An antibody against the charged strands of a DUF2914 domain

A protein surface made of strands studded with arginine, lysine and glutamate poses an awkward problem for a binder. The long charged side chains can pair with opposite charges, but they repel like ones, and the greasy patches between them are small. A binder must place its charges precisely and still find something to bury. The target here is a DUF2914 domain-containing protein from Gallaecimonas, and the binder is an antibody Fv. Every structure and every effect on binding described below was computed; none was measured at the bench.

Target sequence: MGLALPALAQDLQLARSLLCRDVVQREPAGIIEAEQLPAGVDKLVLFTEIKDGSGQKVHHRWYHNGELQADVALRIGADRWRTWSEKKVSPGQWRLEVLNDGGDLLYQRTLTLGPVESPSP

Starting antibody, heavy then light chain: VH: QVQLQQPGTELVKPGASVKLSCKASGYIFTEFNMHWVKQRPGQGLEWIGHINTNNGRTNYNEKFKRMATLTVDKSSSTAYMQLSSLTSEDSAVYYCARESRIFLNTMAYWGQGTSVTVSS VL: EIQMTQTTSSLSASLGDRVTISCRASQDIDGYLNWYQQKPDGTVKLLIYYASILHSGVPSRFSGSGSGTDYSLTISNLEQEDIATYFCQQGYDSPLTFGGGTKLEIK

This is the structural model for those sequences.
């Protein structure tokens, strides 16, 4: 038997992590820079590109008004890997998190999807 | 609006340490990595590293790993960089910069920089 | 580590000119290329990210282009406030690295 495998997985890194409206040919479209979006937006995409994570997973967590809506585990198939999750959304405060397999927070973002009538905090 | 406040100057003796501060305001501090960048007089920019302001995880340029330590204080929304065992080659302006909301490894908002002078 | 080269260290141009600043990476960086402006007082601002996307609040006379190893920043209709040093920076791989800078002067 050769050398023992290293005890650690290589720490995966985010190259990109962003919100967008869609993914076309594996690239984000309609990239969202704003902290607030108008009413009428009904789908969001959390797009991530991962470096050095082959064989590991990245996790996308979606919170709406503090309540967990989805926890998506996404397998990483190569040393440079694009993966995304999408969610049908409604007005309110959304928090997005990207985590590694160890539960370490790699990225988070909060945005307000503008209501016809926003709830008060 | 995003603001990163850094002290203007620090005078330090060779072999000593200094702890530089970067106080953030106008945004949710824990949502963005904080980067640190060095610029010697008349020179270009060198990336020192960044810190995840939520959990304290760091990523360093190997050139600086032995002398720079990045930390955060979430309660005061302040990032810190300690530089140790200073030499004259460490005389420079040191910037903190907040990462972009969109792209990692993109420094969207910069402090005014702290000028560190190492002399006897 | 990825080396970023800006072969032109200084550049003189007239008001209203169109100038192009070049940046080359030592390997393919897949468009993970940012441009920064540093004013003479030391103030640094992001201009362009991901090779061609204009940062919020940046005048449209700034544009970026390129792919692979070769990138450029173009300033059209040069204005007095554009006196600055311009740095490219790759975000593809750690450590993050900057070009040596191109100082723009108005003659």
């Amino acid at each position: 038997m050769g050398l023992a495998l290293p005890a650690l997985a290589q720490d995966l890194q985010l190259a990109r992590s962003l919100l967008c409206r869609d993914v076309v040919q594996r690239e984000p479209a309609g990239i969202i820079e704003a902290e607030q979006l108008p009413a009428g937006v009904d789908k969001l995409v959390l797009f991530t590109e991962i470096k050095d994570g082959s064989g590991q997973k990245v996790h996308h967590r979606w919170y709406h008004n503090g309540e967990l809506q989805a926890d998506v585990a996404l397998r990483i198939g190569a040393d440079r890997w694009r993966t995304w999750s999408e969610k049908k959304v409604s007005p309110g405060q959304w928090r997005l998190e990207v985590l590694n397999d160890g539960g370490d927070l790699l990225y988070q973002r909060t945005l307000t999807l503008g209501p016809v009538e926003s709830p008060s905090p | 609006q995003v603001q990163l406040q850094q002290p203007g100057t620090e005078l330090v003796k060779p072999g000593a340490s200094v702890k530089l501060s970067c106080k953030a305001s106008g945004y949710i501090f824990t949502e963005f990595n904080m980067h640190w960048v060095k610029q010697r007089p008349g020179q270009g920019l060198e990336w020192i590293g960044h810190i995840n302001t939520n959990n304290g995880r760091t990523n360093y340029n190997e050139k600086f790993k032995r002398m720079a330590t990045l930390t955060v204080d979430k309660s005061s929304s302040t990032a810190y960089m300690q530089l140790s065992s200073l030499t004259s080659e460490d005389s420079a302006v040191y910037y903190c910069a907040r990462e972009s909301r969109i792209f990692l490894n993109t420094m969207a908002y910069w402090g005014q920089g702290t000028s560190v002078t190492v002399s006897s | 580590e990825i080396q970023m080269t800006q072969t032109t260290s200084s550049l003189s141009a007239s008001l209203g000119d169109r100038v192009t600043i070049s940046c080359r990476a030592s390997q393919d960086i897949d468009g993970y290329l940012n441009w920064y402006q540093q004013k003479p007082d030391g103030t640094v601002k992001l201009l362009i990210y991901y090779a061609s996307i204009l940062h919020s609040g940046v005048p449209s006379r700034f544009s970026g282009s390129g792919s692979g190893t070769d990138y450029s920043l173009t300033i059209s209709n040069l204005e007095q406030e554009d006196i600055a040093t311009y740095f490219c920076q790759q975000g593809y791989d750690s450590p993050l690295t900057f070009g040596g800078g191109t100082k723009l002067e108005i003659k």

Residues are numbered sequentially along each chain. The prefixes H: and L: mark the antibody's heavy and light chains, and residues without a prefix belong to the target. In the starting model, the third heavy-chain loop (CDR-H3) lay over target residues Leu14, Arg16, Leu18 and Glu33. H:Arg57 formed a salt bridge with Asp104, and H:Asn52 bonded to the backbone of Leu105. On the light-chain side, L:Tyr32 reached Ala15, Arg80 and Glu49, while L:Asp93 paired with Lys51.

The first step was H:Ile102 to Asp, in CDR-H3. The isoleucine lay against Leu18, Ile31 and Glu33. Checked in silico, the mutation looked like a binder upgrade, and Asp102 entered the current lead. The aspartate still touched Leu18, hydrogen-bonded to Tyr107 and gained a backbone-to-backbone hydrogen bond with Ser17, although H:Glu31 lost its contacts with Arg109 and Thr110. The likely reason is that a polar side chain could use Tyr107 where isoleucine could not.

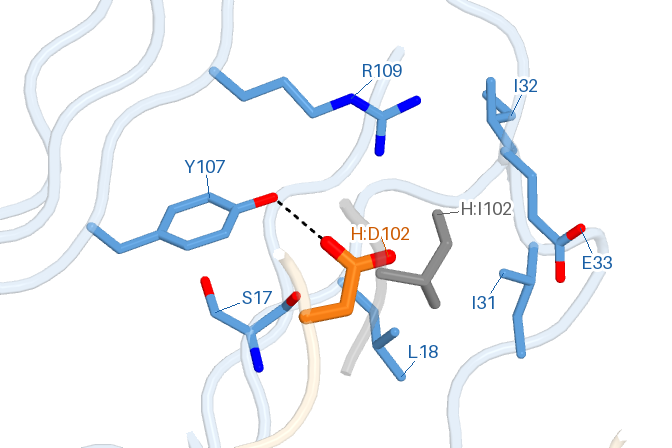
H:Ile102 to Asp, with the old side chain in gray, the new one in orange and target residues including Ser17, Leu18, Glu33 and Tyr107 in blue. Dashes in these pictures mark polar contacts in a single prediction; the discussion ignores those that don't recur across predictions.

The next step changed the neighboring residue, H:Phe103 to Trp. The phenylalanine rested against Arg16 and Leu18. The mutation left the binder's predicted hold on the target looser than the current lead's, so Phe103 stayed. Tryptophan kept Arg16 but lost Leu18, even as H:Thr30 and H:Glu31 gained contacts with Gln108 and Arg109. The larger ring system probably fitted this spot less well.

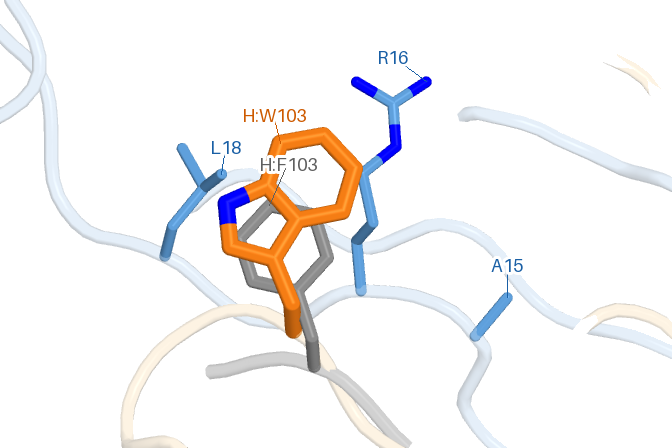
H:Phe103 to Trp, beside the target's Ala15, Arg16 and Leu18.

The third step was L:Tyr49 to Trp, a framework position whose tyrosine only grazed Glu33. Under this mutation, the computed affinity of the binder moved sharply downward, and Tyr49 was kept. The tryptophan did settle against Leu18, but H:Phe103 lost its own contact there, H:Leu104 came away from Leu14, and the salt bridge between H:Arg57 and Asp104 disappeared. The added bulk may have disturbed its neighbors.

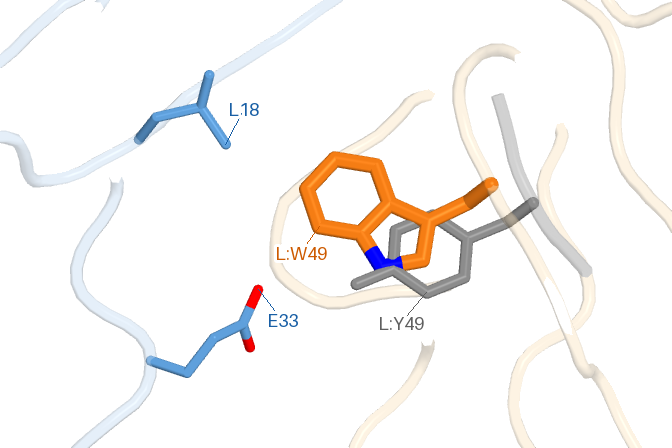
L:Tyr49 to Trp, with the target's Leu18 and Glu33.

Step four returned to CDR-H3 with H:Phe103 to Leu, again replacing the ring that covered Arg16 and Leu18. The thing to know about this mutation is that it was predicted to weaken the interaction severely, and it was dropped. The model could not place the leucine reliably. A plausible reading is that a smaller side chain without an aromatic ring covers Arg16 poorly.

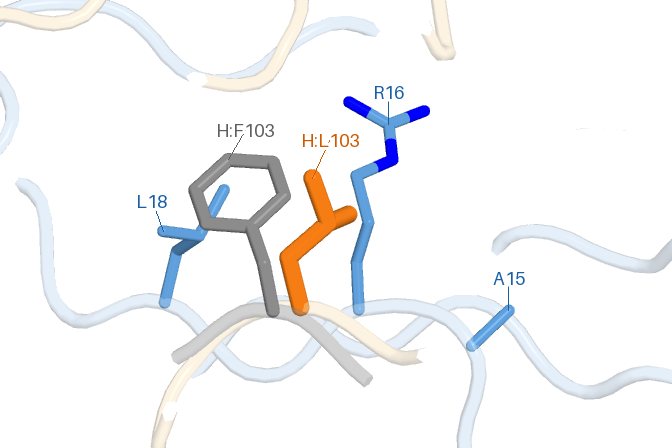
H:Phe103 to Leu, near the target's Ala15, Arg16 and Leu18.

Step five tried H:Asp102 to Trp. The aspartate held Ser17 through its backbone, touched Leu18 and hydrogen-bonded to Tyr107. Scored against the target, the variant showed a predicted loss in affinity, and Asp102 remained. Tryptophan kept the Ser17 bond and spread over Leu18, Leu19, Glu33, Tyr107 and Arg109, but no longer hydrogen-bonded to Tyr107. More surface contact apparently did not make up for that lost polar bond.

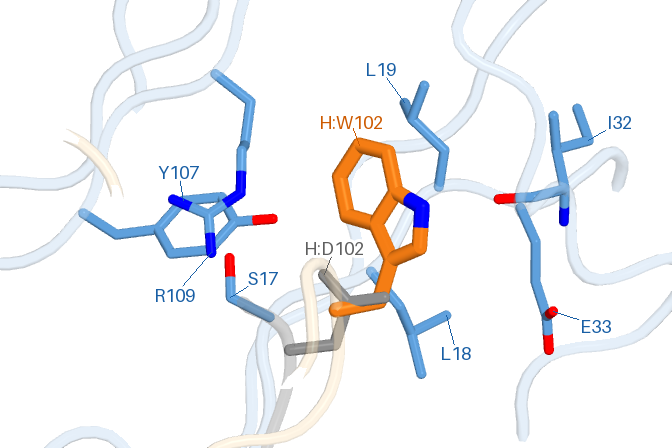
H:Asp102 to Trp, among target residues including Ser17, Leu18, Glu33, Tyr107 and Arg109.

Two mutations came together in step six: H:Phe103 to Met and L:Tyr50 to Ile. Phe103 covered Arg16 and Leu18, and Tyr50, in the second light-chain loop, also lay against Arg16. Checked in silico, the pair looked like a severe downgrade, and neither was kept. Neither new side chain could be placed with confidence. Two aromatic rings beside Arg16 had been removed at once, which may be the cause, but the shares of the two mutations cannot be separated.

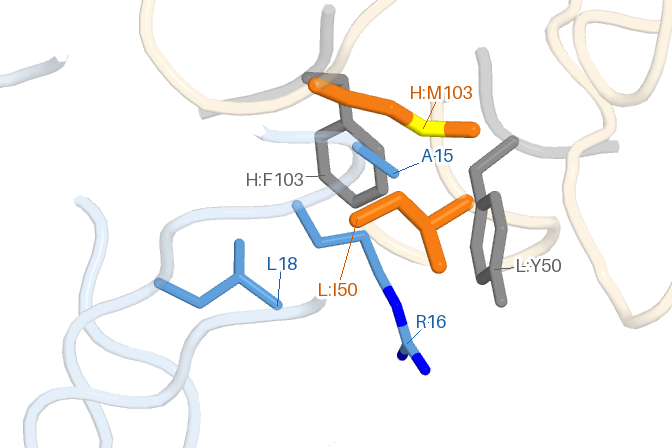
H:Phe103 to Met and L:Tyr50 to Ile, around the target's Arg16, with Ala15 and Leu18.

Step seven was H:Asn55 to Ser, in the second heavy-chain loop, where the asparagine made only slight contact with Asp104. This left the predicted hold of the binder on the target tighter than before, and Ser55 joined the current lead. The serine itself had no lasting contact. L:Tyr50 gained a hydrogen bond to Arg16, while H:Arg101 lost a salt bridge with Glu35. These contacts do not clearly explain the gain.

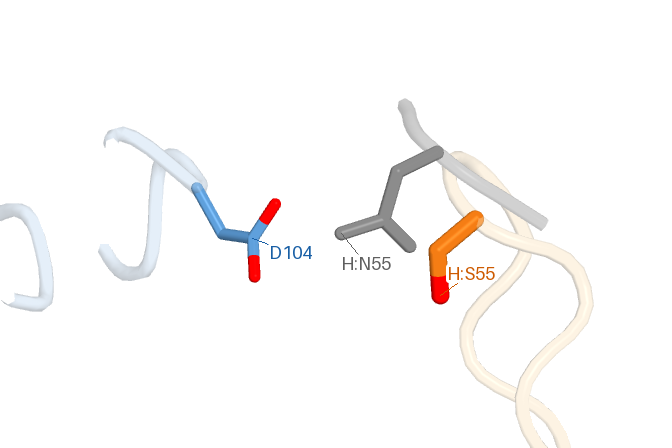
H:Asn55 to Ser, facing the target's Asp104.

Step eight paired H:Glu99 to Ser with L:Tyr32 to His. Glu99 had no lasting contact with the target, whereas Tyr32 touched Ala15 and Arg16 and hydrogen-bonded to Glu49. With both mutations, the computed affinity of the binder moved upward, and both were carried forward. Ser99 also made no direct contact. His32 kept Arg16 and the bond to Glu49 but lost Ala15, and H:Asn52 regained its bond to the backbone of Leu105. The histidine evidently preserved the key polar contact, but which mutation brought the gain is unknown.

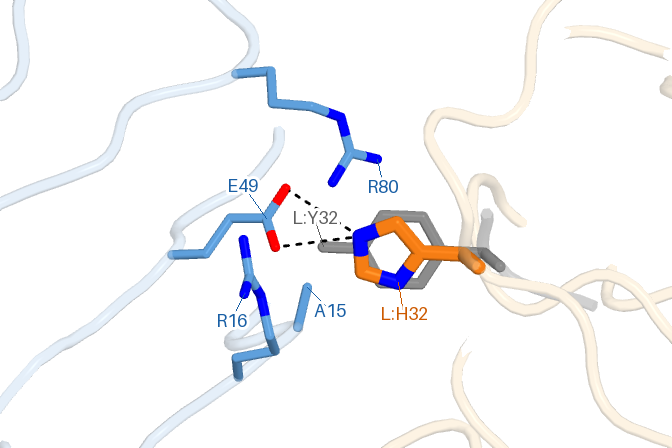
L:Tyr32 to His, with the target's Ala15, Arg16, Glu49 and Arg80.

Step nine was H:Leu104 to Pro. The leucine lay against Leu14 and Arg16 and shared a backbone-to-backbone hydrogen bond with Ala15. The thing to know about this mutation is that it was predicted to strengthen the interaction, and Pro104 entered the current lead. Proline kept only Leu14. Salt bridges from H:Arg101 to Glu35 and from H:Asp102 to Arg109 were lost, while Arg101 gained Tyr107 and L:His32 regained Ala15. The contact list does not account for the improvement; proline's stiffness may have helped hold the loop in shape.

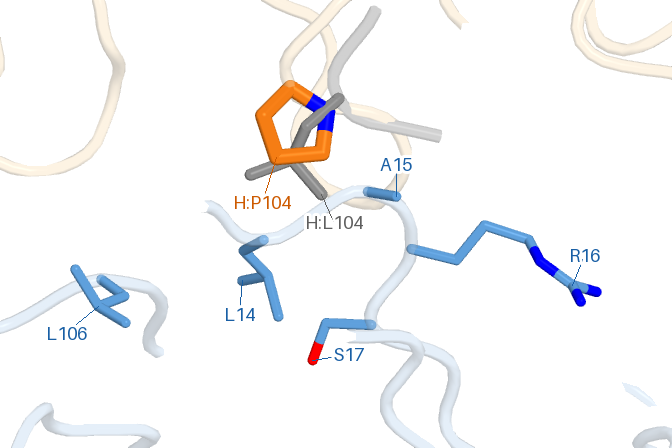
H:Leu104 to Pro, over target residues including Leu14, Ala15 and Arg16.

Step ten was H:Arg101 to Gln. The arginine lay along Tyr107 and Arg109, despite sharing a positive charge with the latter. Scored against the target, the variant showed a predicted loss in affinity, and Arg101 stayed. Glutamine kept Arg109 but not Tyr107, and H:Asp102 lost its hydrogen bond to Tyr107. The shorter side chain probably reached less of the surface.

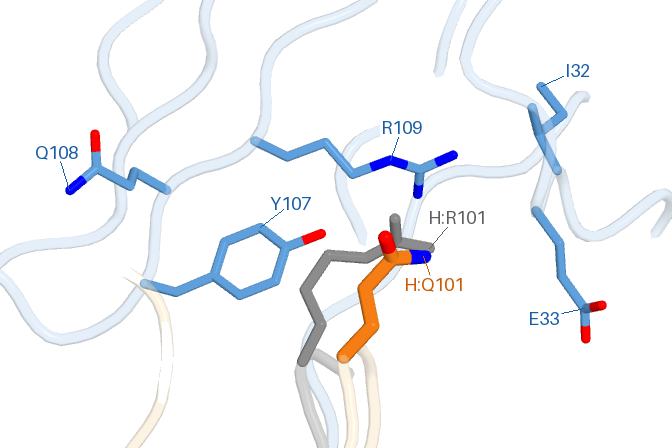
H:Arg101 to Gln, near target residues including Glu33, Tyr107 and Arg109.

Step eleven moved to the third light-chain loop, with L:Tyr92 to Leu. The tyrosine lay on Arg80 and hydrogen-bonded to it through its backbone. Checked in silico, the change looked like a wash, and the current lead kept Tyr92. Leucine shifted to Lys51, while L:Asp30 exchanged a salt bridge with Arg82 for one with Arg80. The losses and gains may simply have balanced.

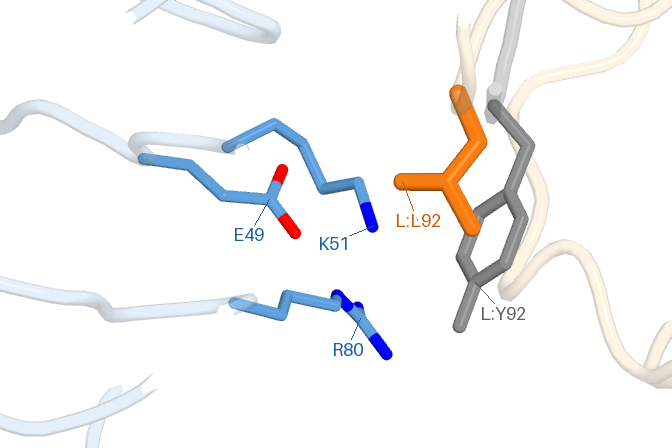
L:Tyr92 to Leu, with the target's Glu49, Lys51 and Arg80.

Step twelve was H:Asn52 to Tyr, replacing a side chain that hydrogen-bonded to the backbone of Leu105. It left the predicted hold on the target looser than the current lead's, and Asn52 was retained. Tyrosine lay against Leu106 instead, and the bond to Leu105 was gone. Losing that polar contact is the likeliest cause.

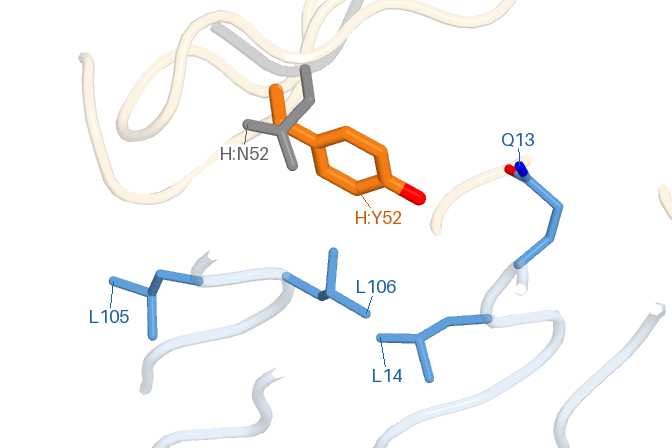
H:Asn52 to Tyr, beside the target's Gln13, Leu14, Leu105 and Leu106.

Step thirteen combined H:Ser55 to Thr with H:Pro104 to Arg. By now Ser55 touched Asp104, and Pro104 touched Leu14. Under the pair, the computed affinity of the binder moved downward, and both were rejected. Thr55 kept Asp104. Arg104 gained Ala15 and a hydrogen bond to the backbone of Leu106, while the salt bridge from L:Asp30 to Arg82 was lost. The added contacts do not explain the decline, and the blame cannot be divided.

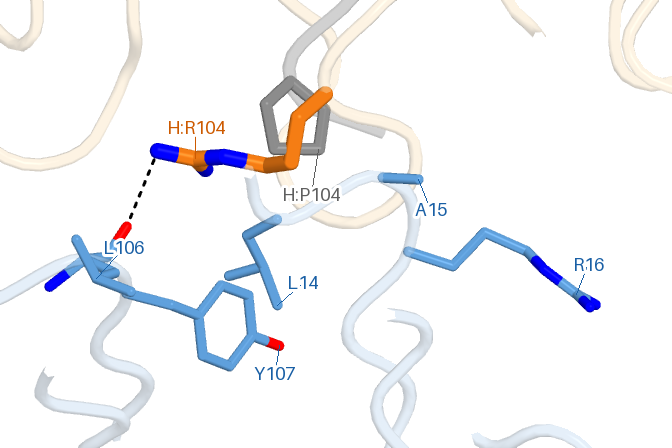
H:Pro104 to Arg, with target residues including Leu14, Ala15 and Leu106.

Step fourteen was H:Asp102 to Gly. The aspartate contacted Ser17 and Leu18 and hydrogen-bonded to Tyr107, at the cost of sitting near the like-charged Glu33. The thing to know about this mutation is that it was predicted to weaken the interaction, so Asp102 stayed. Glycine kept only the backbone bond to Ser17; H:Glu31 regained Thr110, but H:His50 lost its bond to Gln13. With no side chain, position 102 could no longer reach Tyr107, which probably mattered.

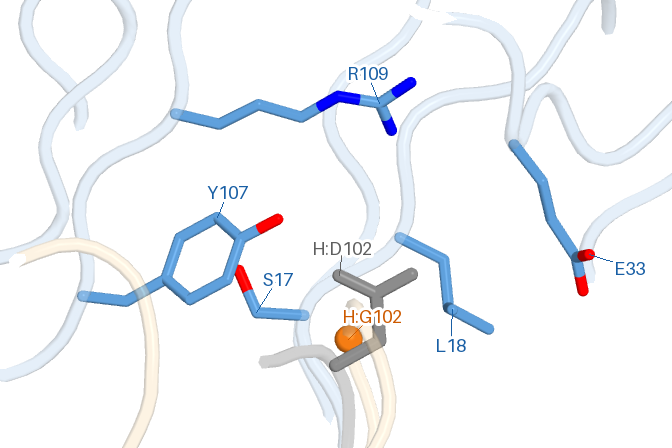
H:Asp102 to Gly, near target residues including Ser17, Leu18, Glu33 and Tyr107.

Step fifteen joined H:Asp102 to Pro with H:Phe103 to Leu, altering the polar contact with Tyr107 and the ring over Arg16 and Leu18 together. Scored against the target, the double variant showed a large predicted loss in affinity, and the current lead stood. Pro102 kept the Ser17 bond and Leu18 but not the hydrogen bond to Tyr107, and Leu103 kept Arg16 but not Leu18. Both losses may have contributed; the pair does not separate them.

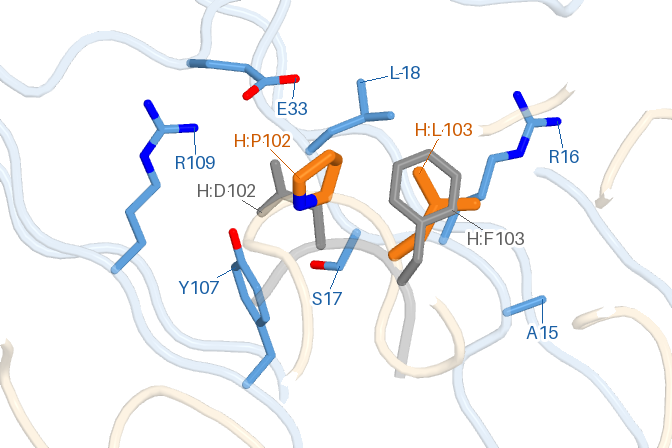
H:Asp102 to Pro and H:Phe103 to Leu, among target residues including Arg16, Ser17, Leu18 and Tyr107.

The best design overall was therefore the lead from step nine, predicted to bind far better than the starting antibody. It carries H:Asn55 to Ser, H:Glu99 to Ser, H:Ile102 to Asp, H:Leu104 to Pro and L:Tyr32 to His.

Final antibody, heavy then light chain: VH: QVQLQQPGTELVKPGASVKLSCKASGYIFTEFNMHWVKQRPGQGLEWIGHINTNSGRTNYNEKFKRMATLTVDKSSSTAYMQLSSLTSEDSAVYYCARSSRDFPNTMAYWGQGTSVTVSS VL: EIQMTQTTSSLSASLGDRVTISCRASQDIDGHLNWYQQKPDGTVKLLIYYASILHSGVPSRFSGSGSGTDYSLTISNLEQEDIATYFCQQGYDSPLTFGGGTKLEIK

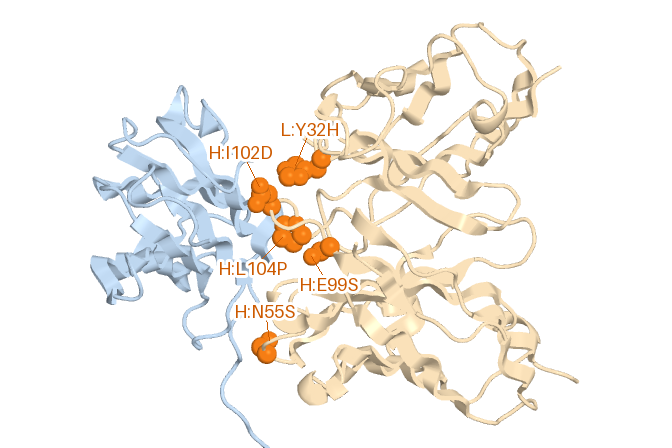
The whole final complex, with the target in pale blue, the antibody in pale orange and the side chains that differ from the start as orange spheres.

The predictions favor a binder that meets this target mainly through CDR-H3. Position H:102 wants a small acidic side chain that can hydrogen-bond to Tyr107: isoleucine, tryptophan and glycine all ranked below aspartate, even where they offered more contact. Position H:103 wants phenylalanine over Arg16 and Leu18, since tryptophan was worse and leucine far worse. H:101 favors a long arginine over glutamine, and H:104 favors proline over leucine, with arginine there in doubt because it was tried only alongside Thr55.

Around that loop, H:52 wants asparagine for the backbone of Leu105, and H:55 favors serine over asparagine. L:49 should stay tyrosine rather than tryptophan, while L:92 tolerates tyrosine or leucine. L:His32 keeps a useful bond to Glu49, though its benefit was never separated from that of H:Ser99, and the need for L:Tyr50 is likewise unresolved. The salt bridges from H:Arg57 to Asp104 and from L:Asp93 to Lys51 suit the charges there, but neither residue was varied. What the predictions advise against is added bulk at H:102, H:103 or L:49, and judging a mutation by its number of contacts alone.